Client: The target is pyrroloquinoline quinone biosynthesis protein D from Micromonosporaceae.

Target sequence: MRPRLLAGATLRWNAARAQWLMMLPESVVVLNETAAAVLSLCDGERTVTGIVTALAAEYDGVHAADVEQLLRDLADQRLVELS

Starting minibinder: MSPREIIAEFNRRLDRLMERQRREARGSWRSKRSGRAVPSFLVISVPRELYRRYVEALRIVEAQQ

Modelled complex:
């Protein structure tokens, strides 16, 4: 499974609130640092395990189940593809 | 609504949603680079039109400074 942002989605920084955004045609998704870190690694090439490994190099406390649940929730909302 | 009122309403809406997500989420990660605790995942969807009005309001207020 290689997560990818939905086609046309882009990440953008909102300085006014110091928050990352994912820009979509009909919605904007506000992200904190950890959510943005996960989504920045959703390039269609990394597996979920590869995403977790990359995050664990930068952060302590990364649990694969939490990353998987975030990605599933986003796929259910049609914000990412999990193919 | 005035630009400042639009900004305040947008911020109030996001702050409410973020606070609810923080109460429901658990755990945090710690950045190895900085040592700082980083809060659990926060993911909040808002309509693009609401965001557009907010951005326009920010530009107007910034132009007044």
């Amino acid at each position: 499974m290689r997560p990818r942002l939905l086609a046309g989605a882009t990440l953008r920084w909102n300085a006014a609130r110091a928050q990352w955004l994912m820009m979509l045609p009909e919605s904007v998704v506000v992200l904190n640092e950890t959510a943005a870190a996960v989504l920045s690694l959703c390039d269609g090439e990394r597996t979920v395990t590869g995403i977790v490994t990359a995050l664990a190099a930068e952060y302590d406390g990364v649990h694969a189940a939490d990353v998987e649940q975030l990605l599933r929730d986003l796929a259910d909302q049609r914000l990412v593809e999990l193919s | 609504m005035s630009p400042r009122e639009i900004i305040a309403e947008f911020n109030r809406r996001l702050d409410r949603l973020m606070e609810r997500q923080r109460r429901e989420a658990r755990g945090s990660w710690r950045s190895k680079r900085s040592g700082r605790a980083v809060p659990s995942f926060l993911v909040i969807s808002v309509p693009r039109e609401l965001y557009r009005r907010y951005v326009e309001a920010l530009r107007i207020v910034e132009a007044q400074q």

Consultant: All the structures and binding effects here are computed predictions, not measurements.

Client: In the binder, N11 hydrogen-bonds to target R17, while R48 engages target M23, L24, E26 and S27. Does swapping N to D at position 11 and R to K at position 48 improve binding?

Consultant: No, predicted binding is worse. D11 forms a salt bridge with target R17, but the binder's D15 loses its own, and K48 gives up target M23. The aspartates may compete for one arginine, though neither swap can be blamed individually.

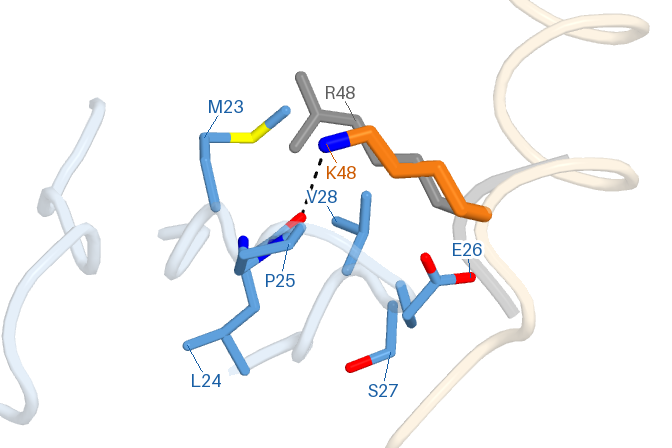
R to K at position 48 beside target M23 through V28, with the old side chain gray, the new one orange and the target blue. Throughout, dashed lines are the polar contacts of just the one model drawn; the text follows the consensus of the predictions, so the two can differ.

Client: I44 pairs backbones with target V30. Does I to F at position 44 compromise binding?

Consultant: Yes, in the model it does. The ring adds packing against target V30, but the binder's V46 loses its packing on target V28. Extra bulk may disturb the neighboring fit.

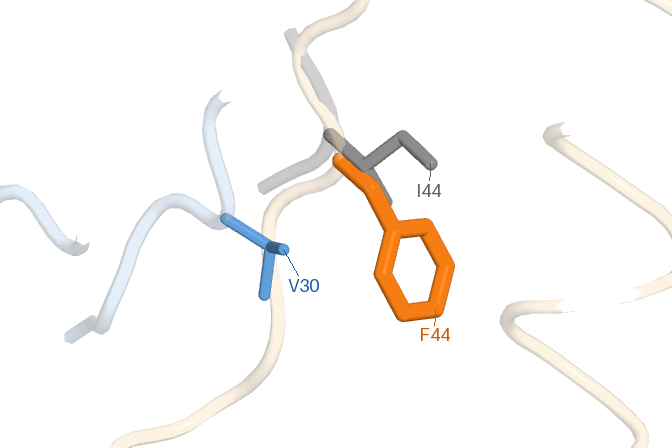
I to F at position 44, beside target V30.

Client: Y51 rests against target L21, M23 and V28. Should I prioritize Y to K at position 51?

Consultant: No, predicted binding falls sharply. Lysine touches target S27 and V28 but leaves L21 and M23, and the binder's V46 loses its backbone pairing. A slender, charged side chain probably covers this hydrophobic patch poorly.

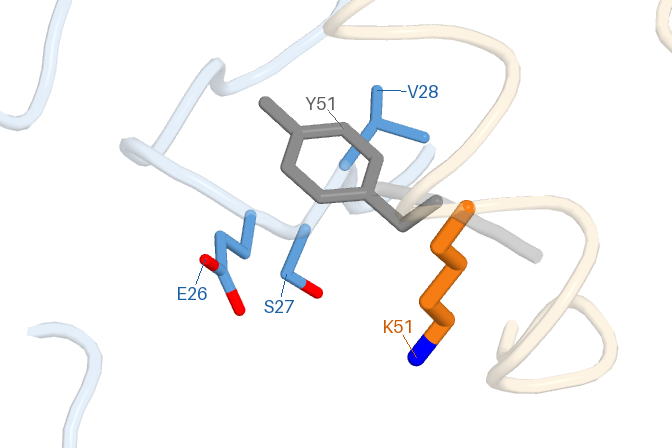
Y to K at position 51 near target E26, S27 and V28, with the old binder overlaid on the new pose.

Client: Binder V38 sits against target E33 and T34, and I44 pairs with target V30. What is the net effect of V to T at position 38 with I to K at position 44?

Consultant: A predicted net loss. T38 trades packing on target E33 for a hydrogen bond, and K44 keeps the backbone pairing. Either increase in polarity could be responsible.

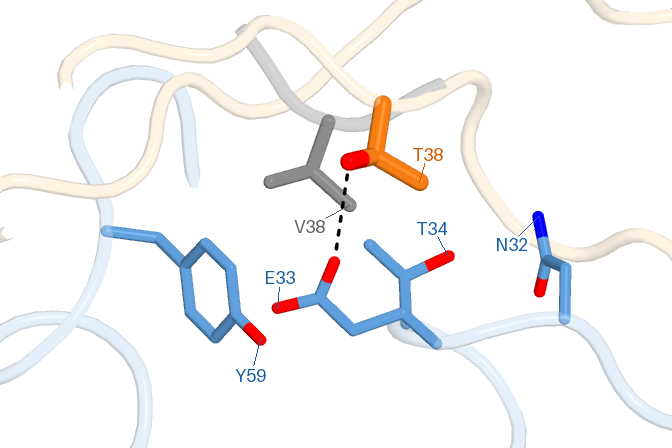
V to T at position 38, near target N32, E33, T34 and Y59.

Client: Back to N11 and its hydrogen bond with target R17. Is binding lost with N to Q at position 11?

Consultant: Yes, modelled binding declines. Glutamine finds no stable partner, and the binder's L14 and D15 also let go of target R17. Asparagine's length and neutral amide may position that arginine for its neighbors.

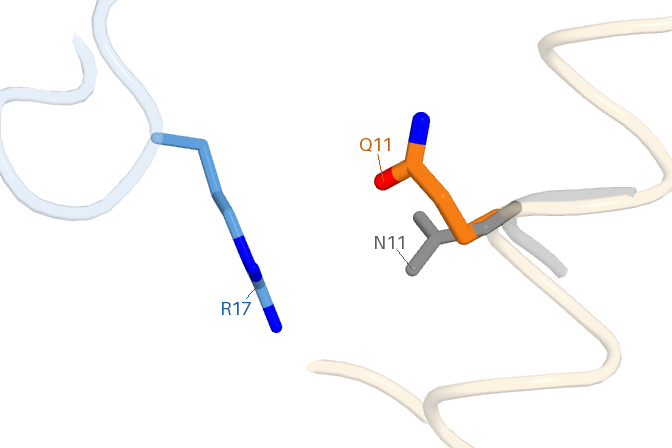
N to Q at position 11, beside target R17.

Client: M18 only grazes target R17 and Q19. Does M to I at position 18 improve binding?

Consultant: Yes, binding is predicted to improve, and this becomes the working design. Isoleucine grazes the same residues, so the contacts don't explain the gain.

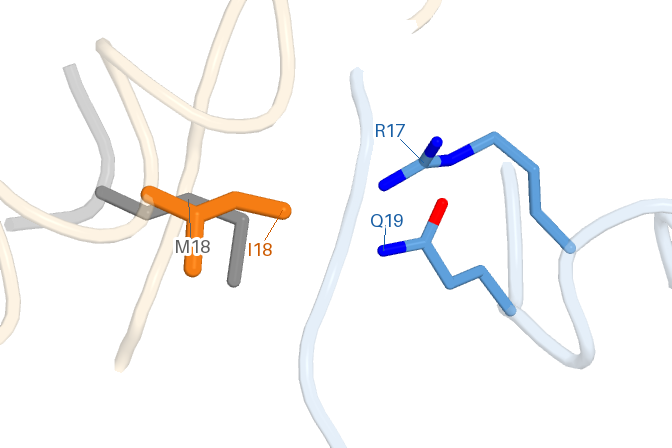
M to I at position 18, near target R17 and Q19.

Client: Binder V38 leans on target E33 and T34. Does V to P at position 38 compromise binding relative to the working design?

Consultant: Yes, the model shows a large loss. Proline makes a backbone hydrogen bond to target N32, but the old packing disappears and the binder shifts. Its constrained backbone probably suits this strand position poorly.

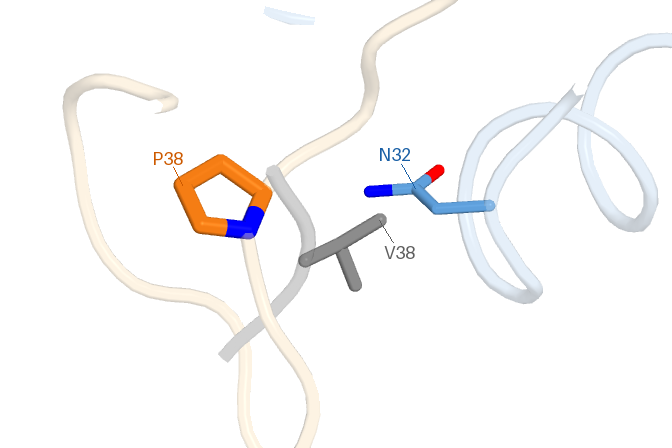
V to P at position 38 near target N32, with the old binder overlaid on the new pose.

Client: L42 packs against target N32 and holds it through backbone hydrogen bonds, while binder E56 has no lasting contact. Should I prioritize L to I at position 42 with E to R at position 56?

Consultant: Yes, predicted binding rises, and both join the working design. I42 keeps the same contacts and R56 stays clear of the target. Binder R48 gains target P25 and binder V43 loses target L74, but neither the cause nor the responsible swap is clear.

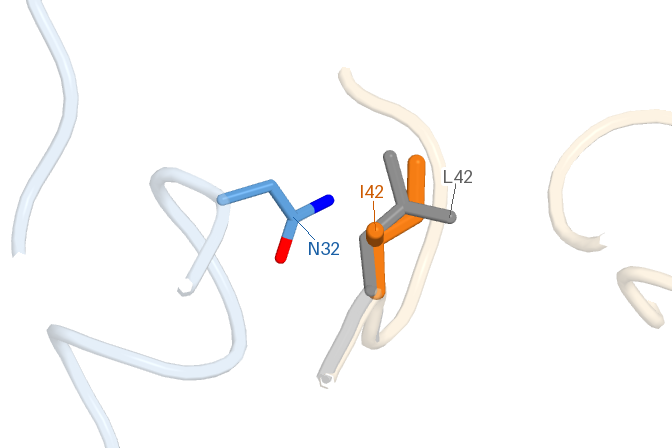
L to I at position 42, beside target N32.

Client: P47 brushes target E26 and S27, and Y51 covers target L21, M23 and V28. What is the net effect of P to S at position 47 with Y to L at position 51?

Consultant: A large predicted loss. S47 remains marginal, while L51 retains only target V28. As with lysine, losing the ring's reach is a plausible cause, although removing the proline could contribute.

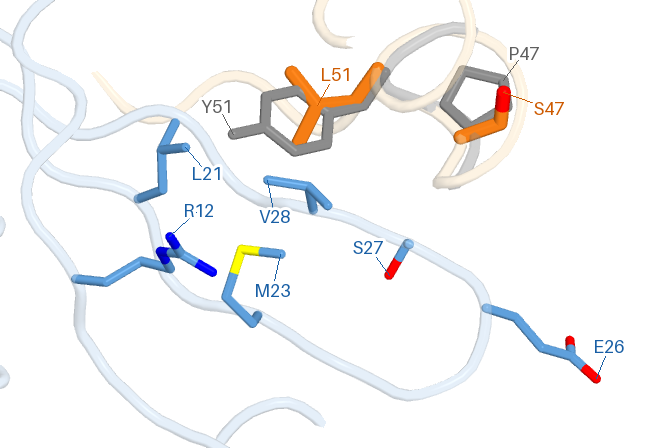
Y to L at position 51 and P to S at position 47, near target L21, M23, E26, S27 and V28.

Client: F41 nestles among target T34, A35, V38, D66, V67 and L70, and its backbone bonds to T34. Is binding lost with F to M at position 41?

Consultant: Yes, computed binding declines. Methionine loses target D66, V67 and the backbone bond, even as the binder's W29 picks up target V38 and V67. A flat ring likely fills this pocket between helices better than a flexible chain.

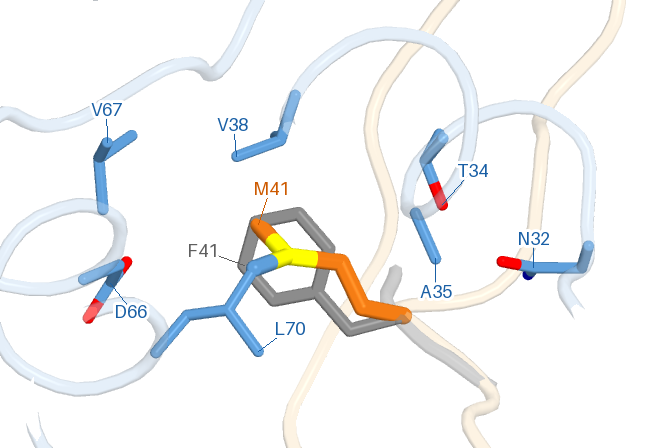
F to M at position 41, among target T34, A35, V38, D66, V67 and L70.

Client: R33 makes only glancing contact with target E58. Does R to E at position 33 improve binding?

Consultant: No, the prediction is roughly neutral, so R33 stays. Glutamate has no persistent contact, suggesting this loop position is too peripheral for its charge to matter much.

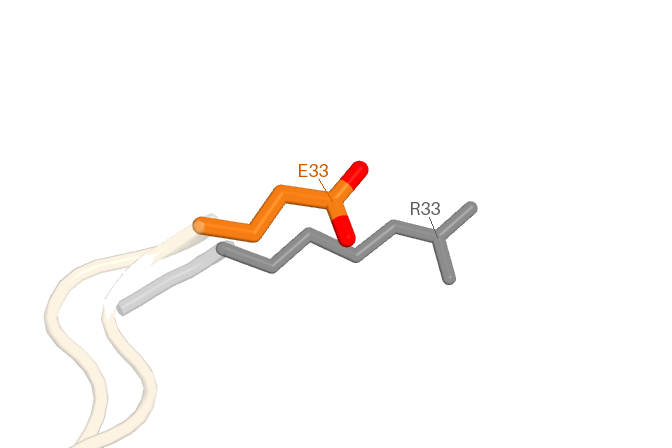
R to E at position 33, with no target residue close enough to draw.

Client: I18 skims target R17 and Q19, and I42 holds target N32. Does reverting I to M at position 18 and I to L at position 42 compromise binding?

Consultant: Yes, heavily, in the prediction. Their own contacts persist, but binder F41 loses target A35 and binder R48 loses target P25. R56 is still present, so the isoleucines appear to matter as a pair, though their separate shares are unresolved.

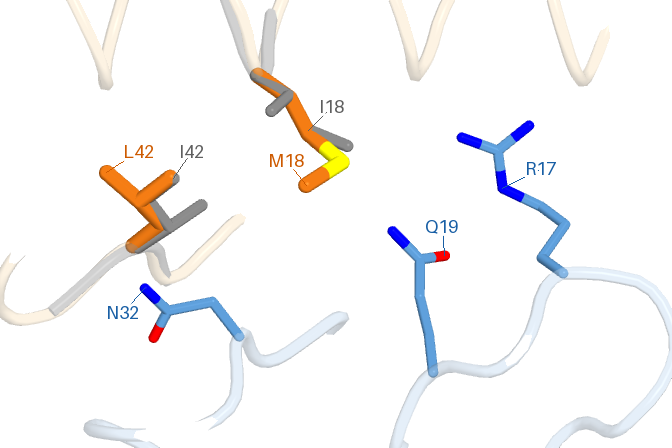
I to M at position 18 and I to L at position 42, with target R17, Q19 and N32.

Client: I42 both packs against target N32 and bonds to it through the backbone. Should I prioritize I to K at position 42?

Consultant: No, predicted binding drops steeply. The hydrogen bonds survive but the packing goes, and binder P39 loses its bond to target N32. A compact hydrophobic side chain may steady this loop better.

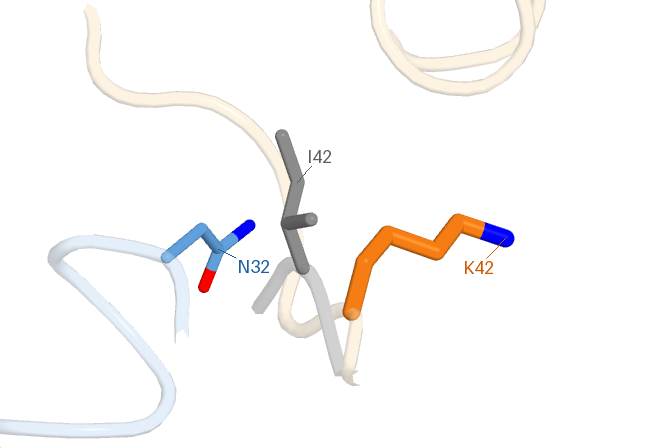
I to K at position 42, beside target N32.

Client: R36 forms a salt bridge with target E33. What is the net effect of R to G at position 36?

Consultant: A large net loss in the model. Glycine merely brushes target T34, and the binder repositions, with its L14 leaving target R17 and V30. Both the missing charge and a floppier strand could contribute.

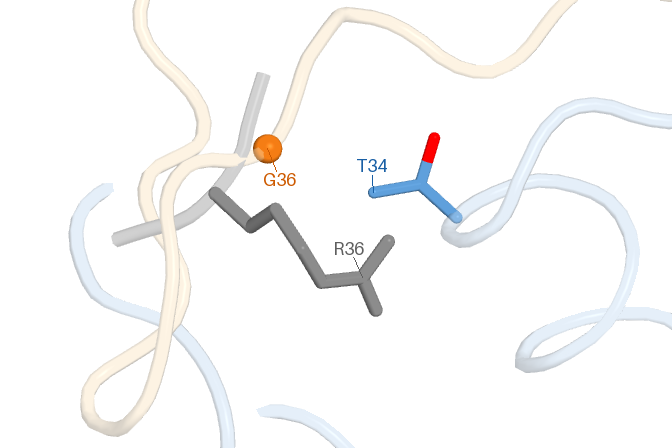
R to G at position 36 near target T34, with the old binder overlaid on the new pose.

Client: V43 lies against target L31. Is binding lost with V to I at position 43?

Consultant: No, it's predicted to be preserved, and V43 stays. Isoleucine also reaches target A35 and L74, but binder F41 loses target A35, D66 and V67. The gains and losses appear to cancel.

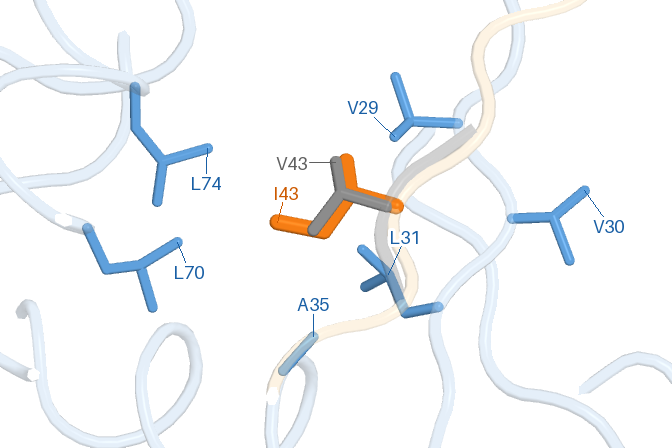
V to I at position 43, near target L31, A35, L70 and L74.

Client: R48 packs along target M23, P25, E26 and S27 and bonds to the backbones of L24 and E26. Does R to E at position 48 improve binding?

Consultant: No, it's computed to be about neutral, so R48 stays. Glutamate loses target M23 and L24 but keeps the other packing and the backbone pairing with E26. Those may matter more than charge.

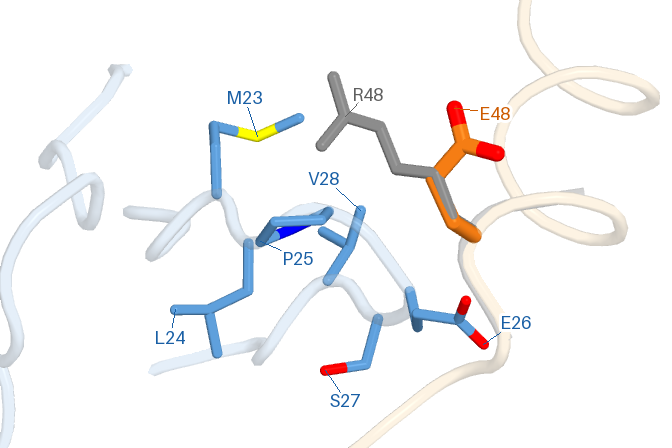
R to E at position 48, beside target M23 through V28.

Client: I42 grips target N32, and Y51 spans target L21, M23 and V28. Do I to P at position 42 and Y to H at position 51 compromise binding?

Consultant: Yes, the predicted loss is large, and no reliable arrangement emerges from which to read contacts. Proline cannot donate a backbone hydrogen bond, and histidine is smaller and more polar than tyrosine, so either might be at fault.

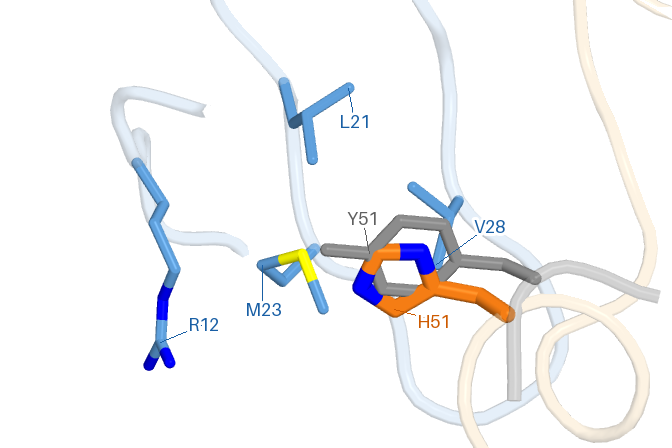
Y to H at position 51, with target R12, L21, M23 and V28.

Client: R30 pairs backbones with target D60. Should I prioritize R to L at position 30?

Consultant: No, expected binding falls a long way. The pairing vanishes and the binder moves, its W29 losing target L55 and G61 and its S31 losing target Y59. Arginine may help align this strand along an acidic stretch, though its original contact was through the backbone.

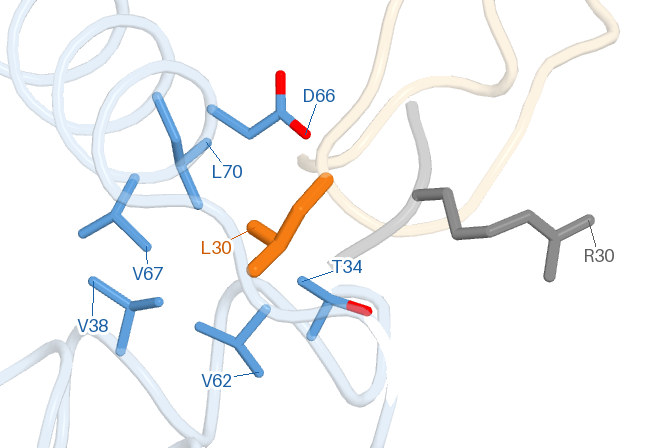
R to L at position 30 near target T34, V38, V62, D66, V67 and L70, with the old binder overlaid on the new pose.

Client: The backbone of P39 hydrogen-bonds to target N32 and T34. What is the net effect of P to V at position 39?

Consultant: A predicted net gain, so it joins the working design. Valine keeps those bonds and binder W29 gains target V38, although binder F41 loses its bond to target T34. Valine's preference for strands may help.

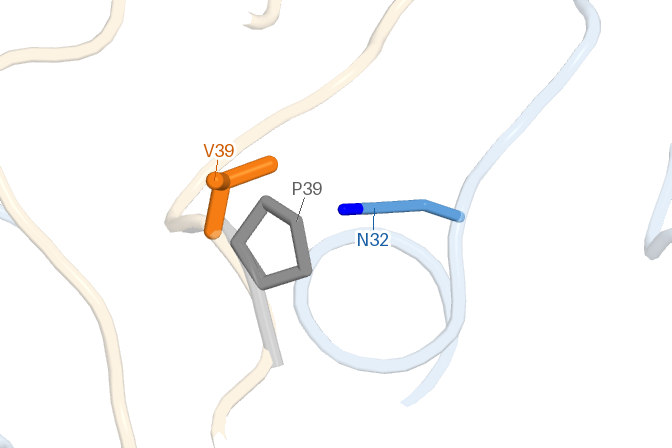
P to V at position 39, beside target N32.

Client: Which design comes out best overall?

Consultant: The one carrying M to I at position 18, P to V at position 39, L to I at position 42 and E to R at position 56. It is predicted to bind far better than the start, with a confidently modelled interface.

Final sequence: MSPREIIAEFNRRLDRLIERQRREARGSWRSKRSGRAVVSFIVISVPRELYRRYVRALRIVEAQQ

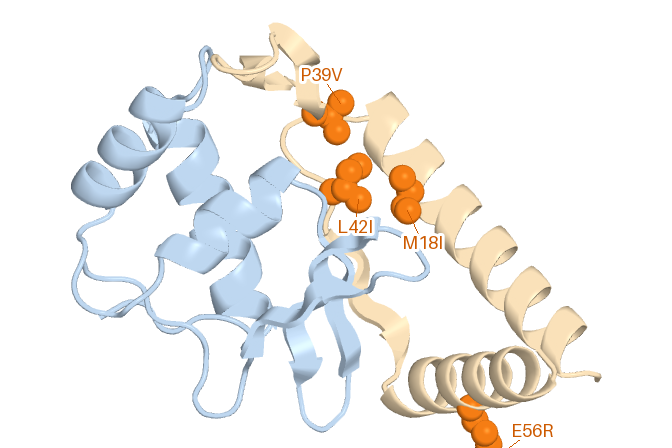
The final complex, with the target pale blue, the binder pale orange and side chains that differ from the start as orange spheres.

Client: What does this target want from a binder?

Consultant: The predictions favor backbone pairing with target V28, V30 and N32 through binder positions 46, 44 and 42, and with target E58 and D60 through positions 32 and 30. Large aromatic side chains cover the hydrophobic patches: F41 between the target's helices, Y51 over target L21, M23 and V28, and W29, never itself swapped, against target L55 and Y59.

They also favor branched hydrophobic residues in the binder, with valine at 38 and 39 and isoleucine at 18, 42 and 44. Keep N11 and D15 around target R17, and keep the arginines at 30 and 36. Binder positions 33 and 48 tolerate charge reversal, and 43 accepts isoleucine.

Avoid replacing the rings at 41 and 51 with slimmer side chains, or placing proline at 38, lysine at 42 or phenylalanine at 44. In these models, an added contact offers little when it displaces a neighbor's.